Biochemist: The target is a bacterial DUF3126 domain-containing protein, possibly just one domain of it, and the binder is a nanobody.

Target sequence: MSQAQAKLKMTGEESSKIQKFLEKTLKTPGLALRARPQAADSVEVLVNGEYVGLIHKDLDEGETSYIFTMTILDIDLDE

Starting nanobody: QVQLVESGGGLVQPGRSLRLSCAASGYSIRYLAMAWYRQAPGKQRELVASIFQDGITNYADSVKGRFTISRDNGKNTVYLQMNSLKPEDTAVYYCNVQGGRYWGQGTQVTVSS

Co-folded model of the target and the binder:
Amino acid sequence: MSQAQAKLKMTGEESSKIQKFLEKTLKTPGLALRARPQAADSVEVLVNGEYVGLIHKDLDEGETSYIFTMTILDIDLDE
Amino acid sequence: QVQLVESGGGLVQPGRSLRLSCAASGYSIRYLAMAWYRQAPGKQRELVASIFQDGITNYADSVKGRFTISRDNGKNTVYLQMNSLKPEDTAVYYCNVQGGRYWGQGTQVTVSS
């Protein structure tokens, strides 16, 4: 595992802090994060048990960030 | 319009292979997590395999090493290669956008002598 890959591994403590931030920021108490066994630099985001997206840990020039990606389809906007 | 159309099912003998296809229309699957589920008569629908938009895959224990999920974003299609088929793989196989929102109509796979 390269030095960069080791720094990209998302710890349980990181996940807990991210979850608290998202629950507070999005006011979504049913939000949870689920580890991915084959991709330690990422977690699944669930809302009330349903998959909504991914968070990837990013390391750019010594700066760490976490990118939440959720895909919304045009048809998802129809009621 | 979001549509998922499964194909490639059929009747095969144990030990043989089948390749299922799931063609999506009305949107690109490039940024979606996709999955195959199956349901045998009298049983709950179960996850078989999933493939995330970043290429990571996950498999049910009962199919690991025998089934392979893949995607071809250029053809807007997800595949399930099913090798070493067993009678217990008999089910209707469904393609799904993860999150449970959009389902195909299913394709029957029957593994029998």

Where is the site?

Structural biologist: It spans strands, loops and a helical stretch of the target, including Arg36, Glu44, Tyr51, Leu54, His56, Thr71, Leu73, Ile75 and Asp76. Numbering runs sequentially along each chain, with no antibody scheme. Every structure and binding effect we discuss is computed rather than measured.

Biochemist: Each round modifies the baseline, the best design so far. What does Arg101→Lys do in the nanobody's CDR3?

Structural biologist: It makes a poorer predicted binder. Arg101 forms a salt bridge with the target's Asp76, and with lysine no reliable pose emerges. The charge is preserved, so arginine's reach or its broad hydrogen-bonding tip may matter.

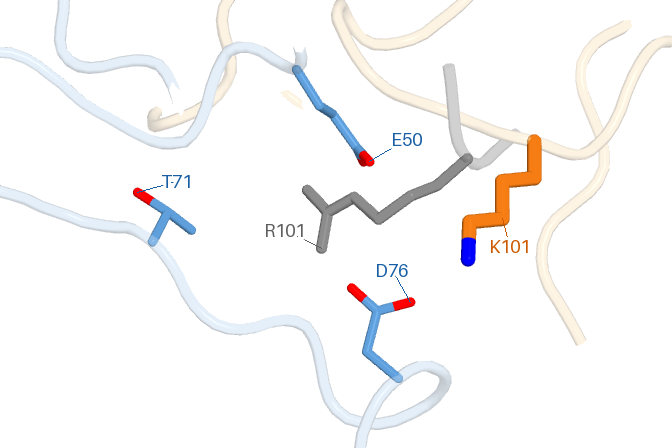
Arg101→Lys beside target Glu50, Thr71 and Asp76, with the old side chain gray, the new one orange and target residues blue. The close-ups each come from a single predicted structure, whose polar contacts are dashed; a bond that most other predictions lack is treated as absent in the text.

Biochemist: And Phe52→Leu, in CDR2?

Structural biologist: That is a far poorer predicted binder. Phe52 rests against the target's Glu44, Tyr51 and Leu54, whereas the variant cannot be placed confidently. Leucine is also hydrophobic, but probably cannot cover the same surface as a flat ring.

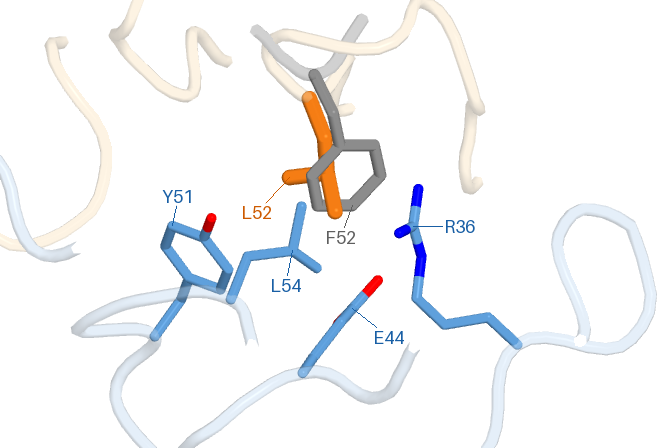
Phe52→Leu with target Arg36, Glu44, Tyr51 and Leu54.

Biochemist: What about Tyr27→Ile/Tyr31→Leu/Leu32→Tyr, all in CDR1?

Structural biologist: The result is a much poorer predicted binder, with an uncertain pose. In the baseline, Tyr27 lies against the target's Leu73, Tyr31 makes a backbone hydrogen bond with Thr71, and Leu32 touches both. Moving the bulk around may spoil that fit, but no one substitution can be blamed.

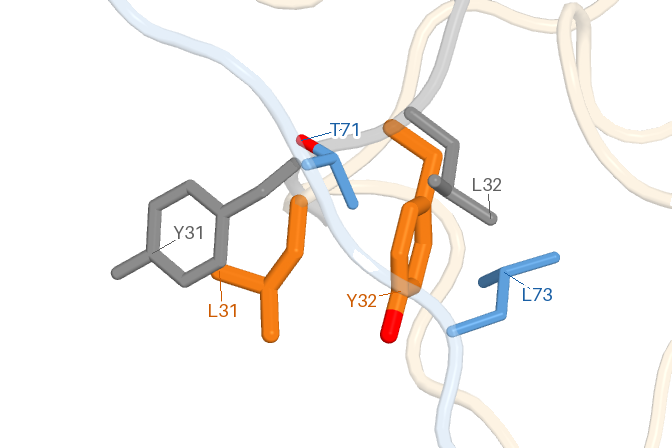
Leu32→Tyr and Tyr31→Leu with target Thr71 and Leu73.

Biochemist: Suppose we take Tyr27→Leu/Tyr31→Phe/Phe52→Leu, across CDR1 and CDR2.

Structural biologist: Again we get a far poorer predicted binder that has no dependable pose. The substitutions alter residues meeting the target's Leu73, Thr71 and the patch around Tyr51. Phe52→Leu is very damaging alone, so we learn little about the CDR1 pair.

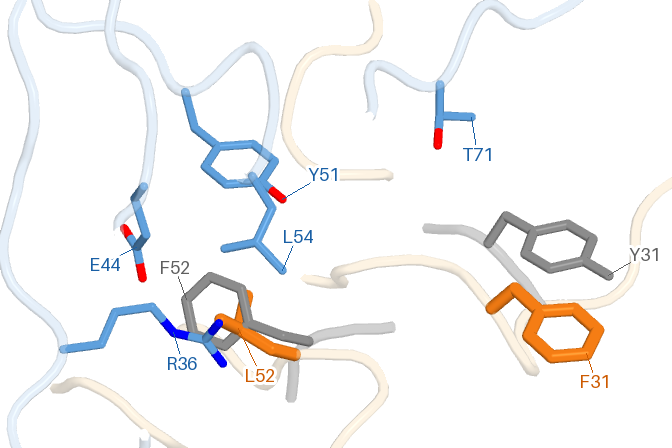
Phe52→Leu and Tyr31→Phe with target Arg36, Glu44, Tyr51, Leu54 and Thr71.

Biochemist: How does Gln53→Glu fare in CDR2?

Structural biologist: It is a better predicted binder and becomes the baseline. Glutamine hydrogen-bonds to the target's Tyr51 and leans on Leu54. Glutamate keeps both contacts and also packs against Tyr51, while the nanobody's Asp54 gains contact with Leu54. A carboxylate of nearly the same shape may accept the hydrogen bond more strongly and seat the loop more snugly.

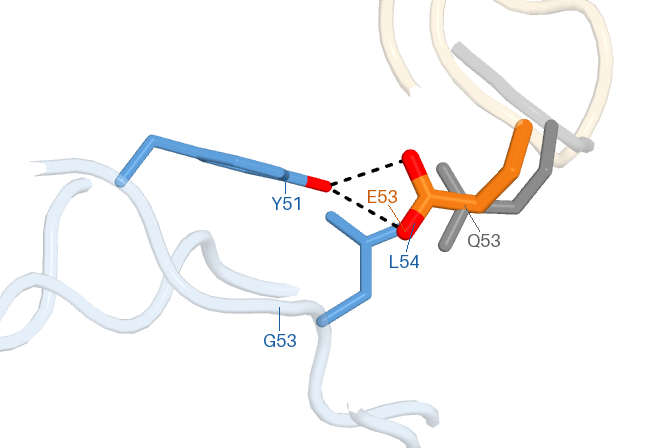
Gln53→Glu with target Tyr51, Gly53 and Leu54.

Biochemist: Next door in the nanobody, what does Asp54→Ser give?

Structural biologist: A far poorer predicted binder. Asp54 forms a salt bridge with the target's Arg36, hydrogen-bonds to His56, and nestles against His56 and Leu54. Serine is shorter and neutral, so it probably cannot maintain that network, and the variant's placement is unresolved.

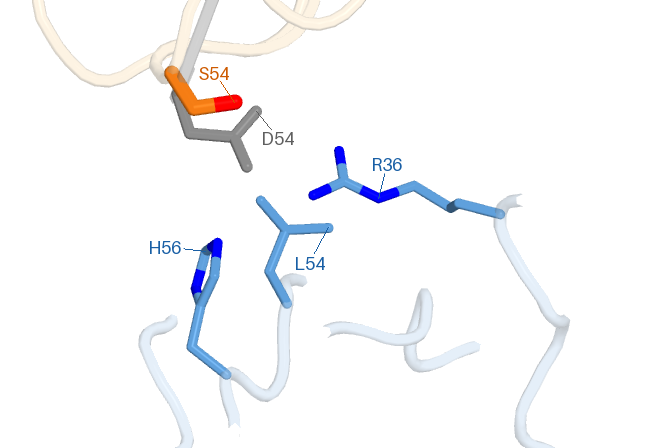
Asp54→Ser laid onto the earlier design's pose, with target Arg36, Leu54 and His56.

Biochemist: And Asp54→Asn?

Structural biologist: This too is a much poorer predicted binder, lacking a trustworthy pose. Asparagine matches aspartate's size and can hydrogen-bond, but cannot form a salt bridge with the target's Arg36. That suggests the negative charge itself matters.

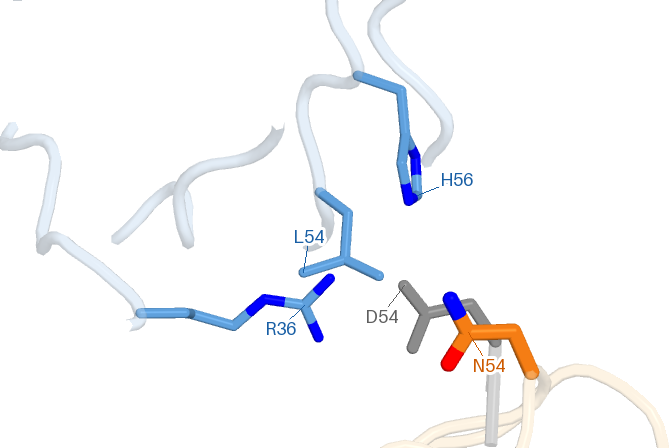
Asp54→Asn laid onto the earlier design's pose, with target Arg36, Leu54 and His56.

Biochemist: What happens with Glu53→Arg in the same loop?

Structural biologist: The design becomes a far poorer predicted binder. Glutamate's hydrogen bond to the target's Tyr51 and its packing against Tyr51 and Leu54 give way to an uncertain arrangement. Glutamine and glutamate can both accept a hydrogen bond, whereas arginine's side chain is a donor, longer and positive. Any of those differences could be responsible.

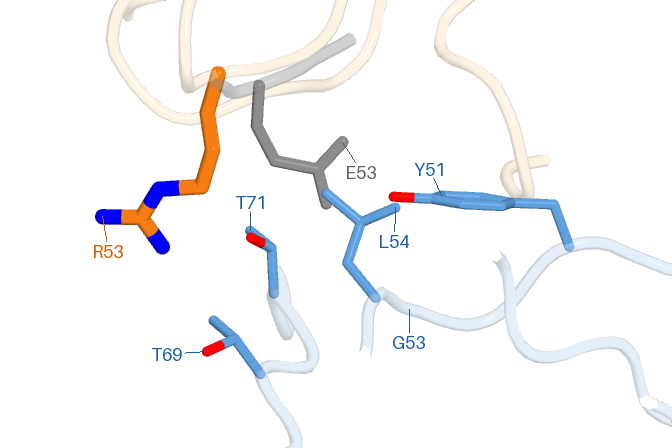
Glu53→Arg with target Tyr51, Gly53, Leu54, Thr69 and Thr71.

Biochemist: Back in CDR1, what about Ala33→Val?

Structural biologist: Valine yields a much poorer predicted binder. Ala33 sits directly against the target's Tyr51, and the variant finds no convincing pose. I infer that there is too little room for a branched side chain.

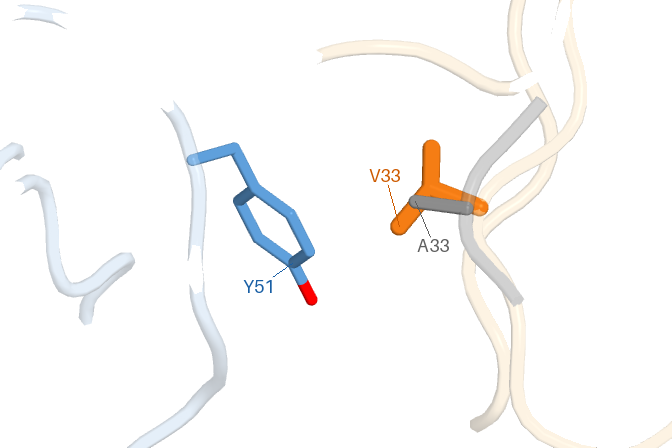
Ala33→Val with target Tyr51.

Biochemist: How does Phe52→Ser turn out in CDR2?

Structural biologist: It is a far poorer predicted binder, with no settled placement. In this baseline the ring touches the target's Arg36 as well as Glu44, Tyr51 and Leu54. Serine would leave most of that space empty. Together with the leucine result, this points to a need for a large, flat side chain.

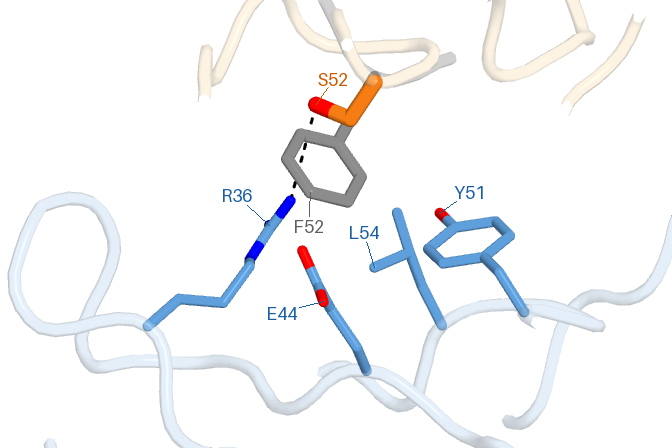
Phe52→Ser with target Arg36, Glu44, Tyr51 and Leu54.

Biochemist: And Leu32→Val/Phe52→Glu/Arg101→His, one in each CDR?

Structural biologist: The combination is a much poorer predicted binder whose pose is unclear. It shortens the side chain meeting the target's Thr71 and Leu73, replaces the ring beside Glu44 with a like charge, and offers Asp76 a mostly neutral partner. Each could hurt, but their effects cannot be separated.

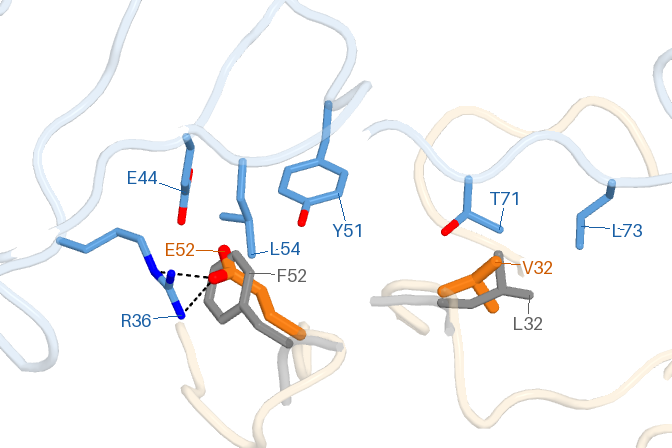
Phe52→Glu and Leu32→Val with target Arg36, Glu44, Tyr51, Leu54, Thr71 and Leu73.

Biochemist: What comes of Leu32→Phe/Asp54→Glu/Gly99→Met, also spread over the three loops?

Structural biologist: Another far poorer predicted binder, with no reliable pose. In the baseline, Leu32 meets the target's Thr71 and Leu73, Asp54 engages Arg36 and His56, and Gly99 only grazes Glu50 and Tyr51. Glutamate keeps the charge but may overshoot its partners, although either of the other enlargements could be the problem.

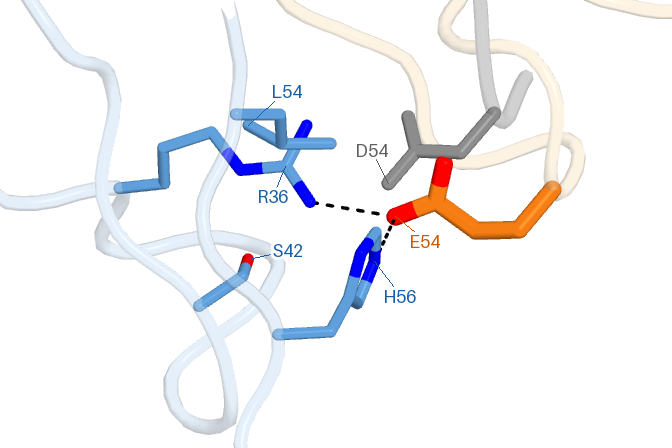
Asp54→Glu with target Arg36, Ser42, Leu54 and His56.

Biochemist: And Asp54→Tyr on its own?

Structural biologist: Tyrosine makes a much poorer predicted binder that cannot be positioned with confidence. It puts a bulky neutral ring where a compact carboxylate links the target's Arg36 and His56. Every replacement so far is consistent with this spot needing both aspartate's charge and its length.

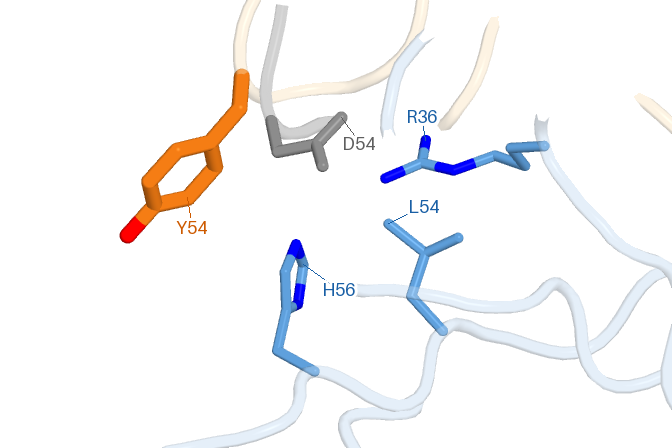
Asp54→Tyr laid onto the earlier design's pose, with target Arg36, Leu54 and His56.

Biochemist: Further along CDR2, what does Ile56→Thr do?

Structural biologist: It gives a poorer predicted binder. Isoleucine packs against the target's Arg36 and Ala39. Threonine still touches Ala39, but trades the packing on Arg36 for a hydrogen bond. Elsewhere, the nanobody's Tyr102 loses contact with the target's Ile75. The new bond apparently fails to repay the lost packing, perhaps because water competes for it.

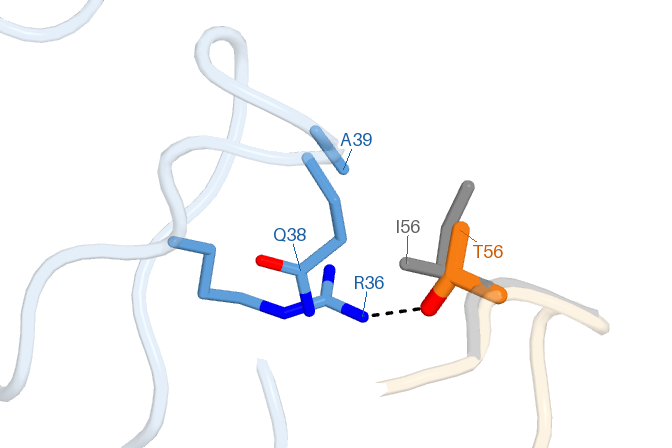
Ile56→Thr with target Arg36, Gln38 and Ala39.

Biochemist: What about Gly99→Phe in CDR3?

Structural biologist: That is a better predicted binder, and it is carried forward with Glu53. Where glycine scarcely reaches the target's Glu50 and Tyr51, phenylalanine lies against Tyr51. The nanobody's Arg101 also gains a hydrogen bond to the backbone of Tyr51. The ring probably fills unused space and may steady the loop.

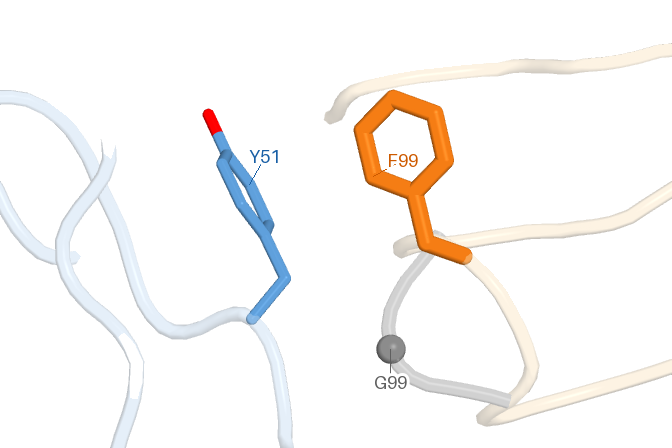
Gly99→Phe with target Tyr51, the old binder laid onto the new pose.

Biochemist: How does Glu53→Gly/Phe99→Tyr/Arg101→Lys compare, across CDR2 and CDR3?

Structural biologist: It is a far poorer predicted binder, and its pose is undetermined. All three baseline residues touch the target's Tyr51, and Arg101 also pairs with Asp76. Glycine removes a hydrogen-bonding side chain and lysine is unfavorable alone in the first round, so we cannot judge the extra hydroxyl at position 99.

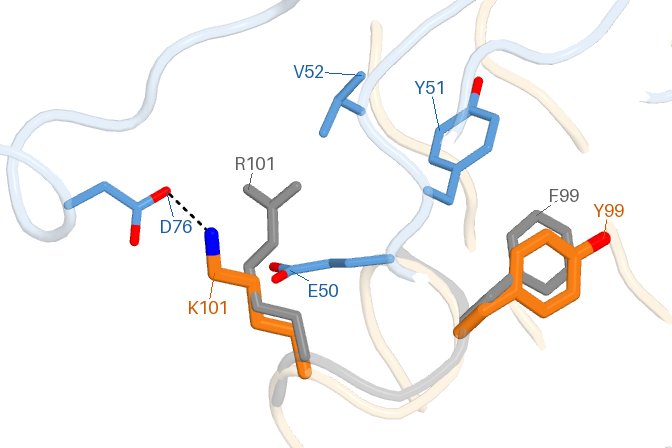
Arg101→Lys and Phe99→Tyr with target Glu50, Tyr51, Val52 and Asp76.

Biochemist: And Ile56→Tyr/Asn58→Arg in CDR2, together with Val97→Arg in CDR3?

Structural biologist: Together they make a better predicted binder, the new baseline. Tyr56 keeps isoleucine's contacts with the target's Arg36 and Ala39 and adds Gln38. Asn58 only brushes Gln38, whereas Arg58 forms a salt bridge with Glu44, hydrogen-bonds to the backbone of Ala35, and lies against Arg34 despite their like charges. Val97 has no consistent contact, but Arg97 rests on Leu73 and forms a salt bridge with Asp76.

The pose also shifts. The nanobody's Tyr27 picks up Ile75, Phe99 moves from Tyr51 to Glu50 and Val52, and Phe52 loses Arg36 and Leu54. Longer side chains reaching the target's acids plausibly outweigh those losses, but no substitution can take the credit alone.

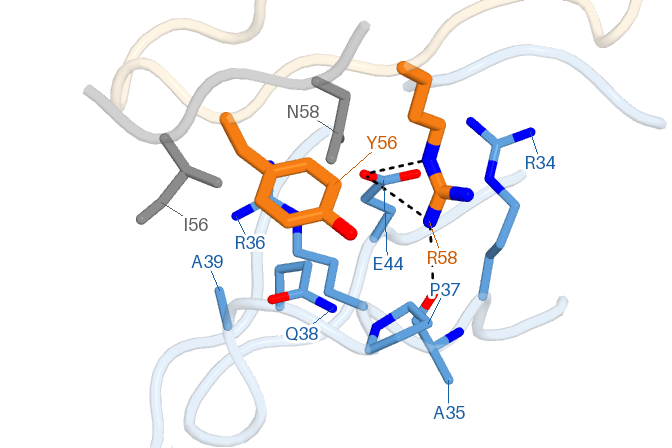
Ile56→Tyr and Asn58→Arg with target Arg34, Ala35, Arg36, Gln38, Ala39 and Glu44.

Biochemist: Which design is best overall?

Structural biologist: That one, carrying Gln53→Glu/Ile56→Tyr/Asn58→Arg/Val97→Arg/Gly99→Phe. It is a far better predicted binder than the starting nanobody, and its interface is modelled with confidence.

Final nanobody: QVQLVESGGGLVQPGRSLRLSCAASGYSIRYLAMAWYRQAPGKQRELVASIFEDGYTRYADSVKGRFTISRDNGKNTVYLQMNSLKPEDTAVYYCNRQFGRYWGQGTQVTVSS

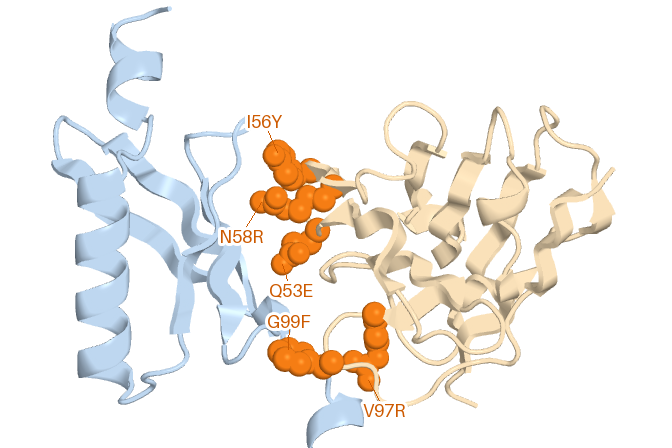
The whole final complex, with the target pale blue, the binder pale orange and side chains that differ from the start as orange spheres.

Biochemist: So what does this target want from a binder?

Structural biologist: The predictions favor a close fit around the target's Tyr51, supplied by a small Ala33, an aromatic Phe52 and a hydrogen-bond acceptor at position 53, preferably glutamate. Beside them, the binder's short, acidic Asp54 links the target's Arg36 and His56. CDR1 covers Thr71, Leu73 and Ile75 with Tyr27, Tyr31 and Leu32, though their individual requirements remain unresolved.

They also favor a ring at binder position 99, which finally meets the target's Glu50, Val52 and Met70. As a group, Tyr56 against the target's Arg36 loop and arginines at 58 and 97, facing Glu44 and Asp76, improve predicted binding. Arg101 ends up paired with the target's Glu79.

The changes to avoid in the binder are losing the ring at 52, enlarging Ala33, neutralizing Asp54, putting arginine at 53 and shrinking position 56 to threonine. Even substitutions that look conservative, such as lysine for Arg101, can weaken predicted binding.